# Mutating a minibinder against an Amycolatopsis DUF4404 protein

Our target was a DUF4404 family protein from Amycolatopsis.

Target sequence: MGDRFDLRGAHVSGSAVGSHSRVYHQSGPGLPVADLLAALAAARADIVAAAPEADRDEVRAEVGKIEEELQRDTPRGTVVANRWQTVTTVVGAISEPLVKITELITKLFG

Starting minibinder: QSDNFAFLRLQIEFAELIRKIPKGEDRKEFRKFYREALRASRGNSKALRKAVEEAEKIYKKLLQ

Predicted structure:
């Protein structure tokens, strides 16, 4: 078994791209999931604040459910993507943190 | 179906286009167009793609 960078969700031939020259041993969640969780945590307050006031509770809940899904042993990429689409559609803003999160989701699960 | 991922990738394409526009009134107009297009598409990637294509045409005119 030499499959050290298994991502949750689809595993397709030739689709993985990333820096991997310095990784010897890793424990816990894979690095791409950890990167996504860190990005969500760092942007959470800004994501919620960017939503219309009436929608902030919904956006906060959706971000929380994304974080819960990412902590599963095998996160379901379609669930993450669907919830993130809801968040971004409600927020309707473009910012570097939102684009980064969108990129991480598509690379990890897409 | 990967329509959600297609939709998310189109958001990235839109954001990359907007980054090319200098800060100012043009960028504000493109951000407004994006917001309206995103909501009007209702998650339909074909609708959002048409909006991206329209934005690209306008951007090319700005370069002239």

Every structure and binding effect here is a model's prediction, plausible perhaps, but never measured.

## R39M

We began with R39M, which left predicted affinity about the same. In the binder's second helix, Arg39 had hydrogen-bonded to the backbone of target Val90. Methionine could not donate that bond and, in a shifted pose, only grazed target Thr89. The bond therefore seemed dispensable, and the starting design remained the incumbent, our running best.

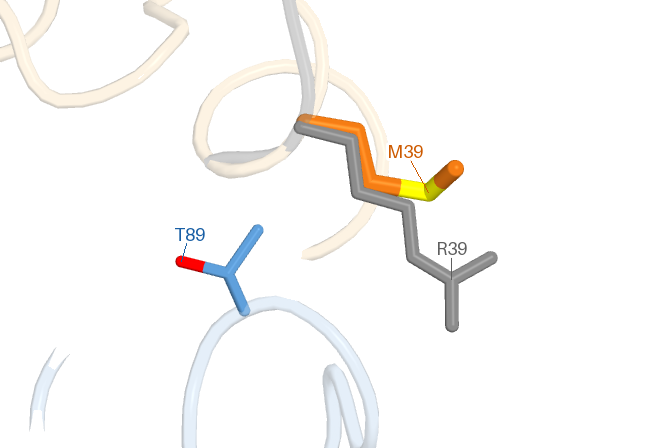
R39M near target Thr89, with the old binder laid onto the new pose, the old side chain gray, the new one orange and the target blue. Throughout, dashed lines are the polar contacts of just the one model drawn; the text goes by what most predictions agree on, which may be fewer bonds.

## F7L/L8Y/I12L

With F7L/L8Y/I12L, computed binding went down sharply. Along the binder's first helix, Phe7 had rested on target Gln85, Ile12 on target Thr102 and Glu103, and Leu8 among target Ala81, Trp84, Gln85, Thr102 and Thr106. The mutant could not be placed reliably. Tyrosine may have been too bulky for the leucine's niche, though any of the three mutations could have contributed.

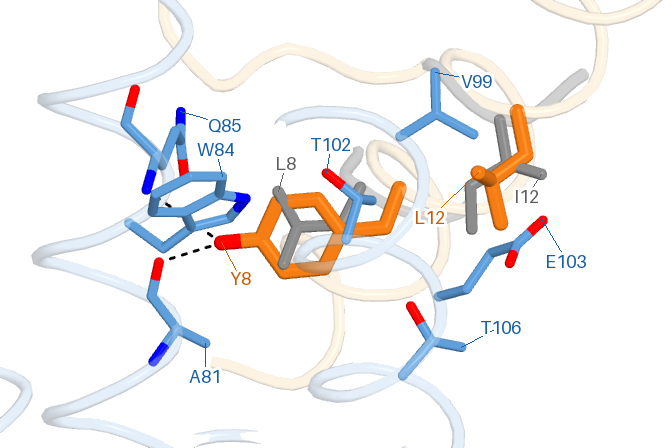
L8Y and I12L with target Ala81, Trp84, Gln85, Val99, Thr102, Glu103 and Thr106.

## L8E/Q11P/R39E

L8E/Q11P/R39E was far inferior to the incumbent by the score. No trustworthy pose emerged, so we had only chemistry to go on. Glutamate put a charge where binder Leu8 had packed, and proline could both distort the first helix and remove binder Gln11's hydrogen bond to target Thr88. Binder Glu39 also lacked the donor that had reached target Val90.

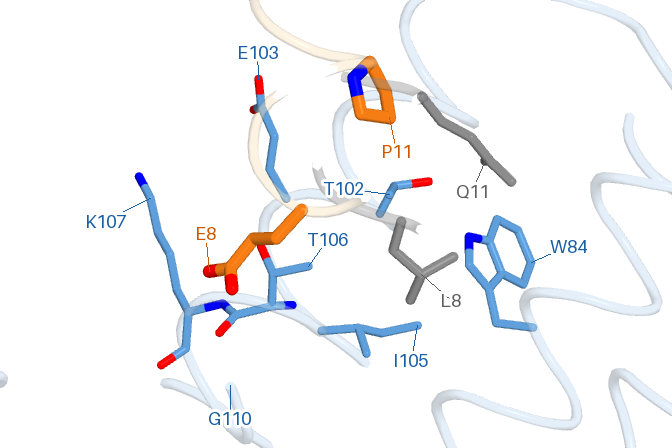
L8E and Q11P, with the mutant laid onto the earlier pose, near target residues including Trp84, Thr102 and Thr106.

## N4I/R31A/L63M

N4I/R31A/L63M increased predicted affinity and became the incumbent. Binder Asn4 had lain against target Ala81 and Asn82; isoleucine kept both and added Gln85, plausibly by offering more nonpolar surface. Binder Ala31 gave up arginine's hydrogen bond to the backbone of target Ile94, and binder Ala15 eased off target Val99. Position 63, in the binder's third helix, had no lasting contact either way. Ile4 was the tempting explanation, but no mutant isolated it.

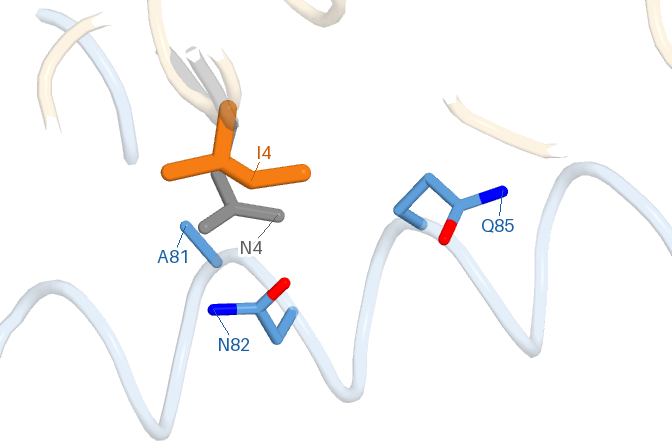
N4I beside target Ala81, Asn82 and Gln85, with the old binder laid onto the new pose.

## R49Q

Next came R49Q, and the modelled interaction was essentially unchanged. Neither arginine nor glutamine at this site in the binder's third helix held a steady contact with the target, so the charge apparently mattered little. The incumbent stayed.

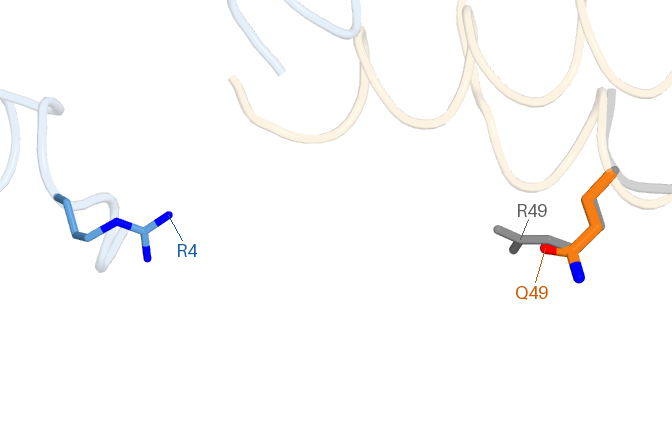
R49Q, drawn with target Arg4.

## E56I

E56I was predicted to impair binding severely. Here, too, the binder's third-helix residue made no consistent contact before or after, so the contacts did not explain the result. Trading a helix-friendly glutamate for a branched, nonpolar side chain might have disturbed the binder itself, but that was conjecture.

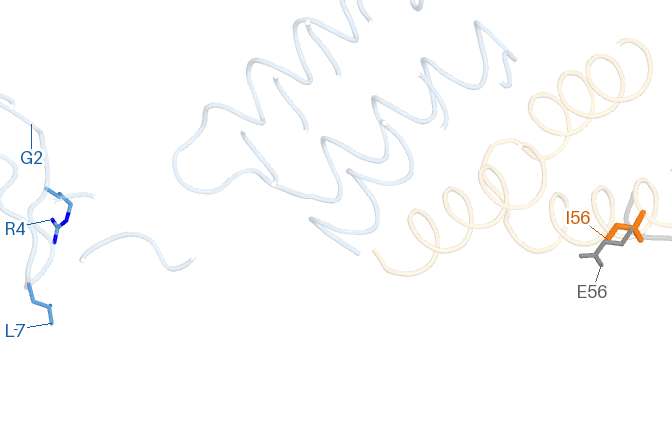
E56I, drawn with target Gly2, Arg4 and Leu7.

## L8V/L10K

Under L8V/L10K, the modelled interaction got much weaker, with no dependable pose. Valine, shorter and less suited to a helix, may have failed to fill binder Leu8's place between target Trp84, Thr102 and their neighbours. Binder Leu10 had no regular target partner, but a lysine there could have unsettled the binder's own packing.

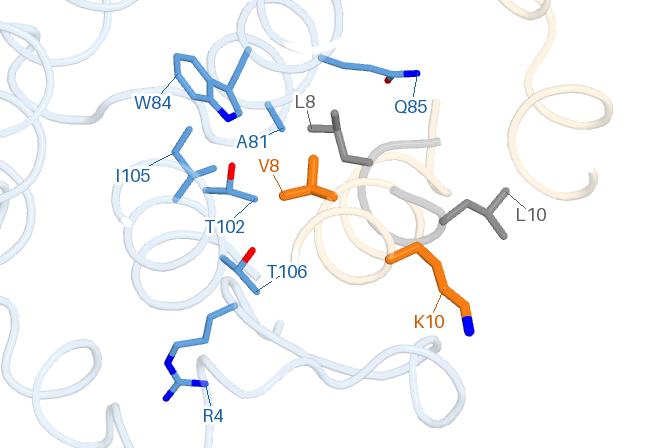
L8V and L10K with target residues including Ala81, Trp84, Thr102 and Thr106.

## F5Y/E13D/E56M

For F5Y/E13D/E56M, predicted affinity decreased steeply. Binder Phe5 had covered target Gly77, Thr78, Ala81, Phe109 and Gly110. In a shifted pose, tyrosine kept the last three and hydrogen-bonded to the backbone of the first two. Binder Met56 reached target Leu7, while binder Asp13 stayed off the interface. Since replacing Glu56 alone had already been costly, we could not simply blame the tyrosine.

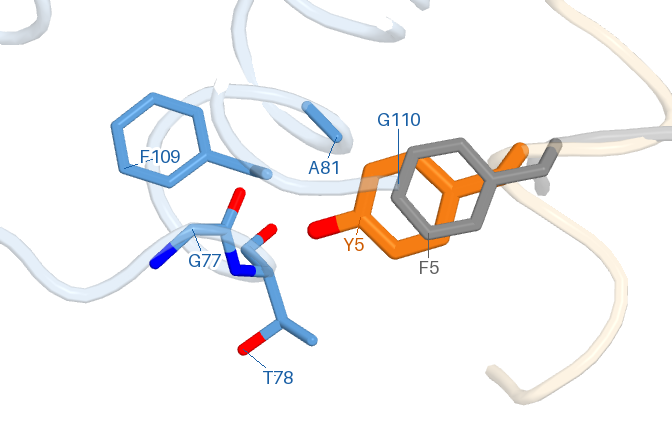
F5Y with target Gly77, Thr78, Ala81, Phe109 and Gly110, the old binder laid onto the new pose.

## L8Y/E56D/K57F

L8Y/E56D/K57F sent computed binding far down. Binder Tyr8 formed hydrogen bonds to the backbone of target Ala81 and Gln85, but lost leucine's contact with Thr106. The binder moved, its Phe5 leaving target Gly77 and Thr78 for Thr106, and its Gln11 releasing target Thr88. The larger ring may have pried the helix out of place. Binder Asp56 and Phe57 made no steady contacts, although Glu56's loss again clouded the verdict.

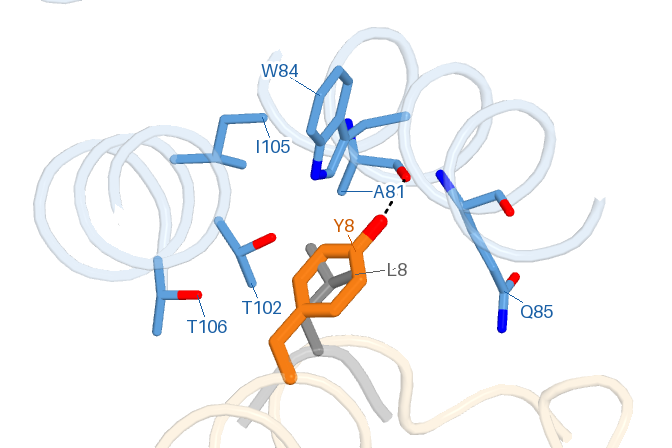
L8Y among target Ala81, Trp84, Gln85, Thr102, Ile105 and Thr106.

## R9A/E16R

R9A/E16R came out about level with the incumbent by the score and was not kept. Binder Glu16 had sat near the like charge of target Glu103, and arginine turned that into a salt bridge. Meanwhile, binder Ala9 only brushed target Thr106, where Arg9 had packed. A gain and a loss may have cancelled, or neither mattered much.

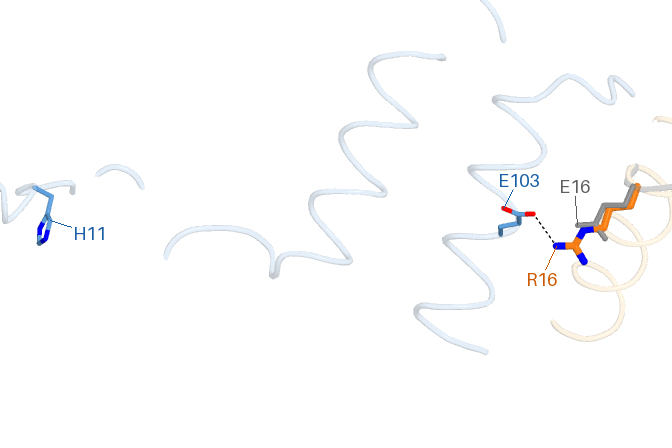
E16R with target His11 and Glu103.

## F7Y

The single mutation F7Y was predicted to improve binding, and it joined the incumbent. Both rings, on the binder's first helix, leaned on target Gln85, although the pose shifted. A hydroxyl might have suited that polar neighbourhood, but no new hydrogen bond appeared, and the contacts left the gain unexplained.

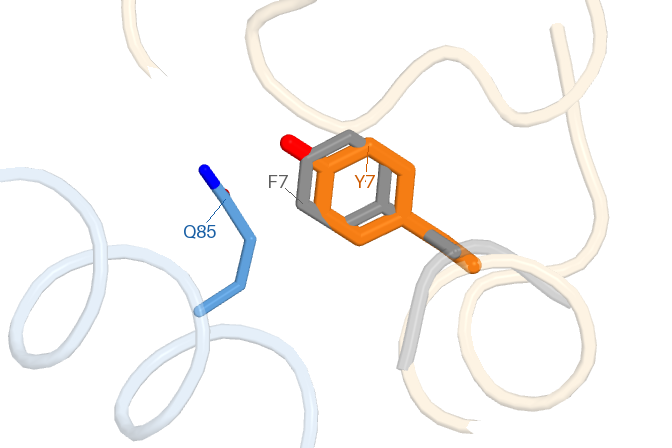
F7Y beside target Gln85.

## I4S/A15I

With I4S/A15I, predicted affinity decreased. Binder Ser4 still touched target Ala81 and Asn82, and it hydrogen-bonded to Asn82 and Gln85. Binder Ile15 settled against target Ile94 and Val99, which alanine had scarcely reached, while binder Leu38 left target Thr88 as the pose moved. Perhaps serine's bonds, competing with water, were worth less than isoleucine's packing, but the two mutations were not separated.

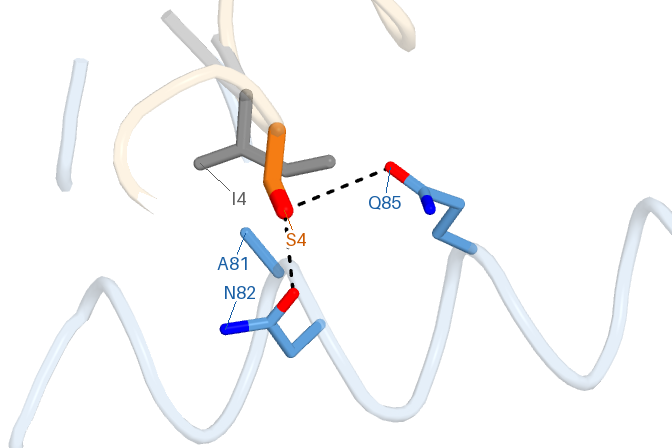
I4S beside target Ala81, Asn82 and Gln85.

## Q11Y

Q11Y made the modelled interaction far weaker. Binder Gln11 had hydrogen-bonded to target Thr88. Tyrosine instead spread across target Thr88, Ile94, Leu98, Val99 and Thr102 and bonded to the backbone of Ala93. But the pose changed, and binder Leu8, Arg9 and Leu38 lost target Gln85, Thr106 and Thr89, respectively. The site seemed to prefer glutamine's slim shape and polar tip, however much a ring could touch.

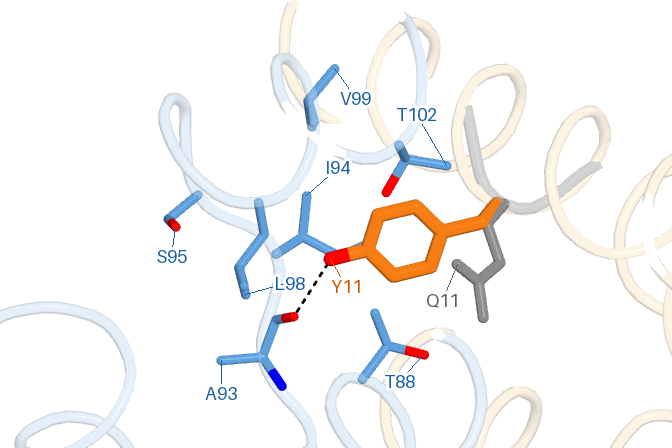
Q11Y among target Thr88, Ala93, Ile94, Ser95, Leu98, Val99 and Thr102.

## I4L/I18A/Y34K

The mutant I4L/I18A/Y34K proved greatly inferior by the score. Binder Leu4 kept target Ala81 and Asn82 but missed Gln85, and binder Phe5 slid from target Gly77 and Thr78 to Thr106. Binder Ala18 and Lys34 both still met target Ile94, with the lysine adding bonds to the backbone of Gly92 and Ala93. A smaller residue and a charged one probably covered that nonpolar side chain less well, though the blame could not be divided.

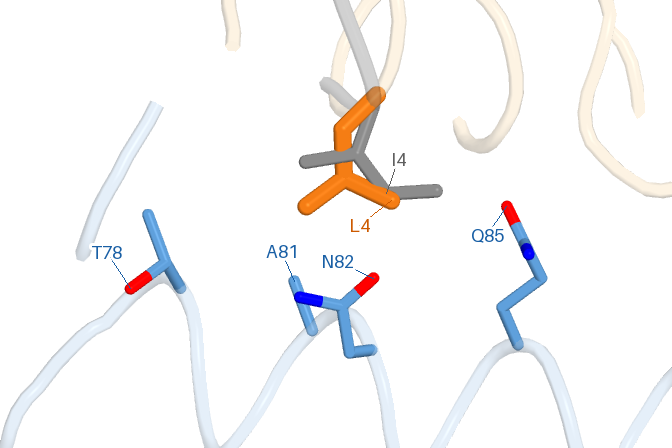
I4L with target Thr78, Ala81, Asn82 and Gln85.

## Q11N/I18F/G43A

After Q11N/I18F/G43A, computed binding went down. Binder Asn11, one carbon shorter than glutamine, lost the bond to target Thr88 and merely skimmed Thr102. In the altered pose, binder Phe18 stayed on target Ile94, and Ala43, in a binder loop, pressed more fully on target Gln85 than glycine had. The missing bond was a reasonable suspect, since Q11Y had lost it too.

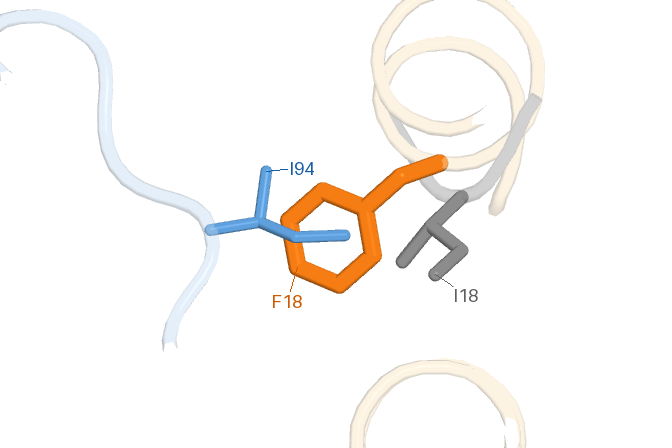
I18F beside target Ile94.

## S2N/L38Y/R42G

S2N/L38Y/R42G brought a large decrease in predicted affinity. On the binder's second helix, Tyr38 retained leucine's packing against target Thr88 and Thr89 and added hydrogen bonds to both. Binder Gly42 lost arginine's faint touch on target Gln85, and binder position 2 remained uninvolved. Again binder Phe5 slipped off target Gly77 and Thr78. Either the added bulk or a looser loop might have displaced the binder.

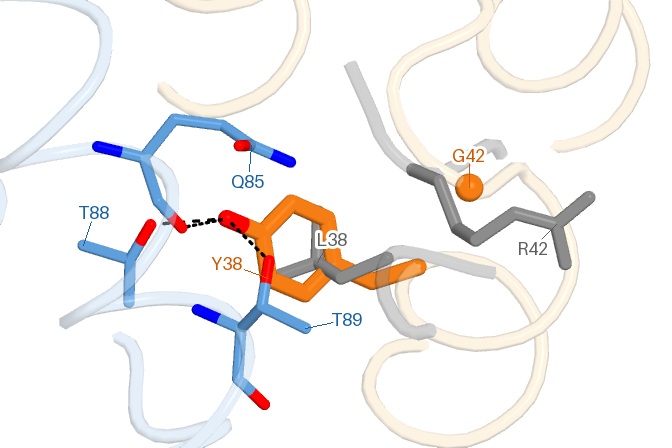
L38Y and R42G with target Gln85, Thr88 and Thr89.

## R9Q/Y34K

R9Q/Y34K was predicted to impair binding heavily. Binder Gln9 hardly reached target Thr106, binder Lys34 replaced the ring against target Ile94, and the pose shifted. Because Arg9 had been removed without net cost in R9A/E16R, suspicion fell on losing Tyr34, whose flat face likely suited isoleucine better than a flexible, charged chain did.

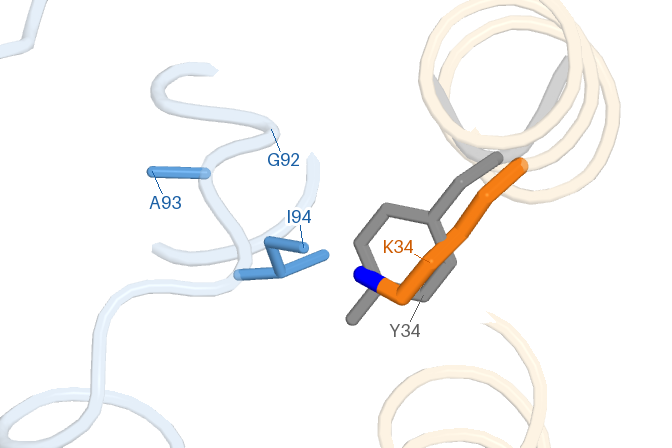
Y34K with target Gly92, Ala93 and Ile94.

## F5N/L8V

With F5N/L8V, the modelled interaction became much weaker, and no credible pose was found. Both mutations shrank nonpolar residues on the binder's first helix: the ring lying against target Ala81 and Phe109, and the leucine reaching target Thr102 and Thr106. Together they probably removed too much of the packing in this patch.

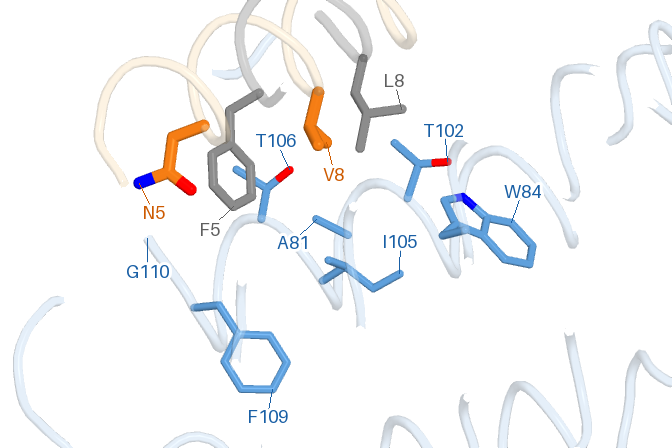
F5N and L8V with target Ala81, Trp84, Thr102, Ile105, Thr106, Phe109 and Gly110.

## A15M/R19L

With A15M/R19L, computed binding went up, and the mutant became the incumbent. Binder Met15 reached target Ile94, Leu98 and Val99, a patch alanine had only grazed. Binder Leu19 gave up arginine's salt bridge to target Glu96 and lay along Ile94, Ser95 and Glu96. As the pose adjusted, binder Glu16 met target Val99, binder Leu8 lost target Trp84 and Gln85, and binder Leu38 lost target Thr88. Better nonpolar coverage plausibly outweighed these losses, with the credit belonging to the pair.

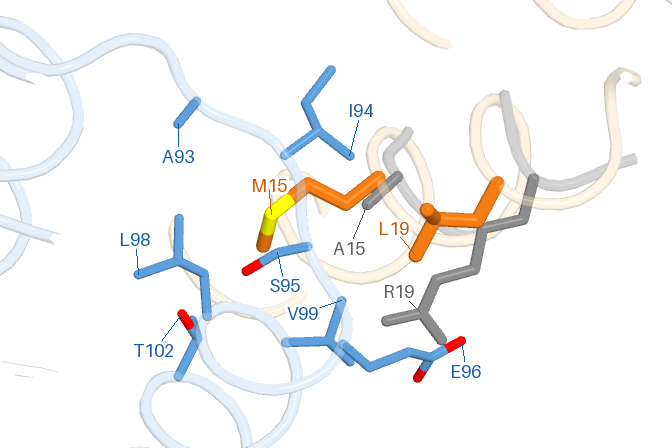
A15M and R19L with target Ala93, Ile94, Ser95, Glu96, Leu98, Val99 and Thr102.

## N4I/F7Y/A15M/R19L/R31A/L63M

These accumulated mutations gave the best design overall, far superior to the start by the score and with a confidently predicted interface.

Final sequence: QSDIFAYLRLQIEFMELILKIPKGEDRKEFAKFYREALRASRGNSKALRKAVEEAEKIYKKLMQ

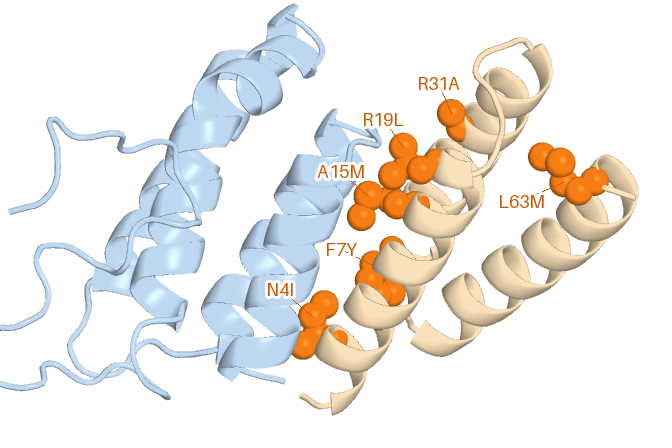
The whole final complex, with the target pale blue, the binder pale orange and side chains that differ from the start as orange spheres.

So what did this target want? The predictions favored a binder whose first helix covered two patches with mostly nonpolar side chains. At one, binder Ile4, Phe5 and Leu8 gathered around target Ala81, with binder Tyr7 on target Gln85. At the other, binder Met15, Ile18 and Leu19 surrounded target Ile94, helped by Tyr34 from the binder's second helix. Between them, binder Gln11 hydrogen-bonded to target Thr88, and binder Leu38 rested on target Thr89.

The predictions argued against replacing binder Gln11 or, for unclear reasons, Glu56. They also disfavored resizing or charging Leu8, making Phe5 more polar, enlarging Leu38 and putting lysine at binder position 34, though that evidence came from combined mutations. Extra hydrogen bonds and salt bridges were no guarantee of a gain; what the predictions tended to favor was nonpolar packing sized to fit the site.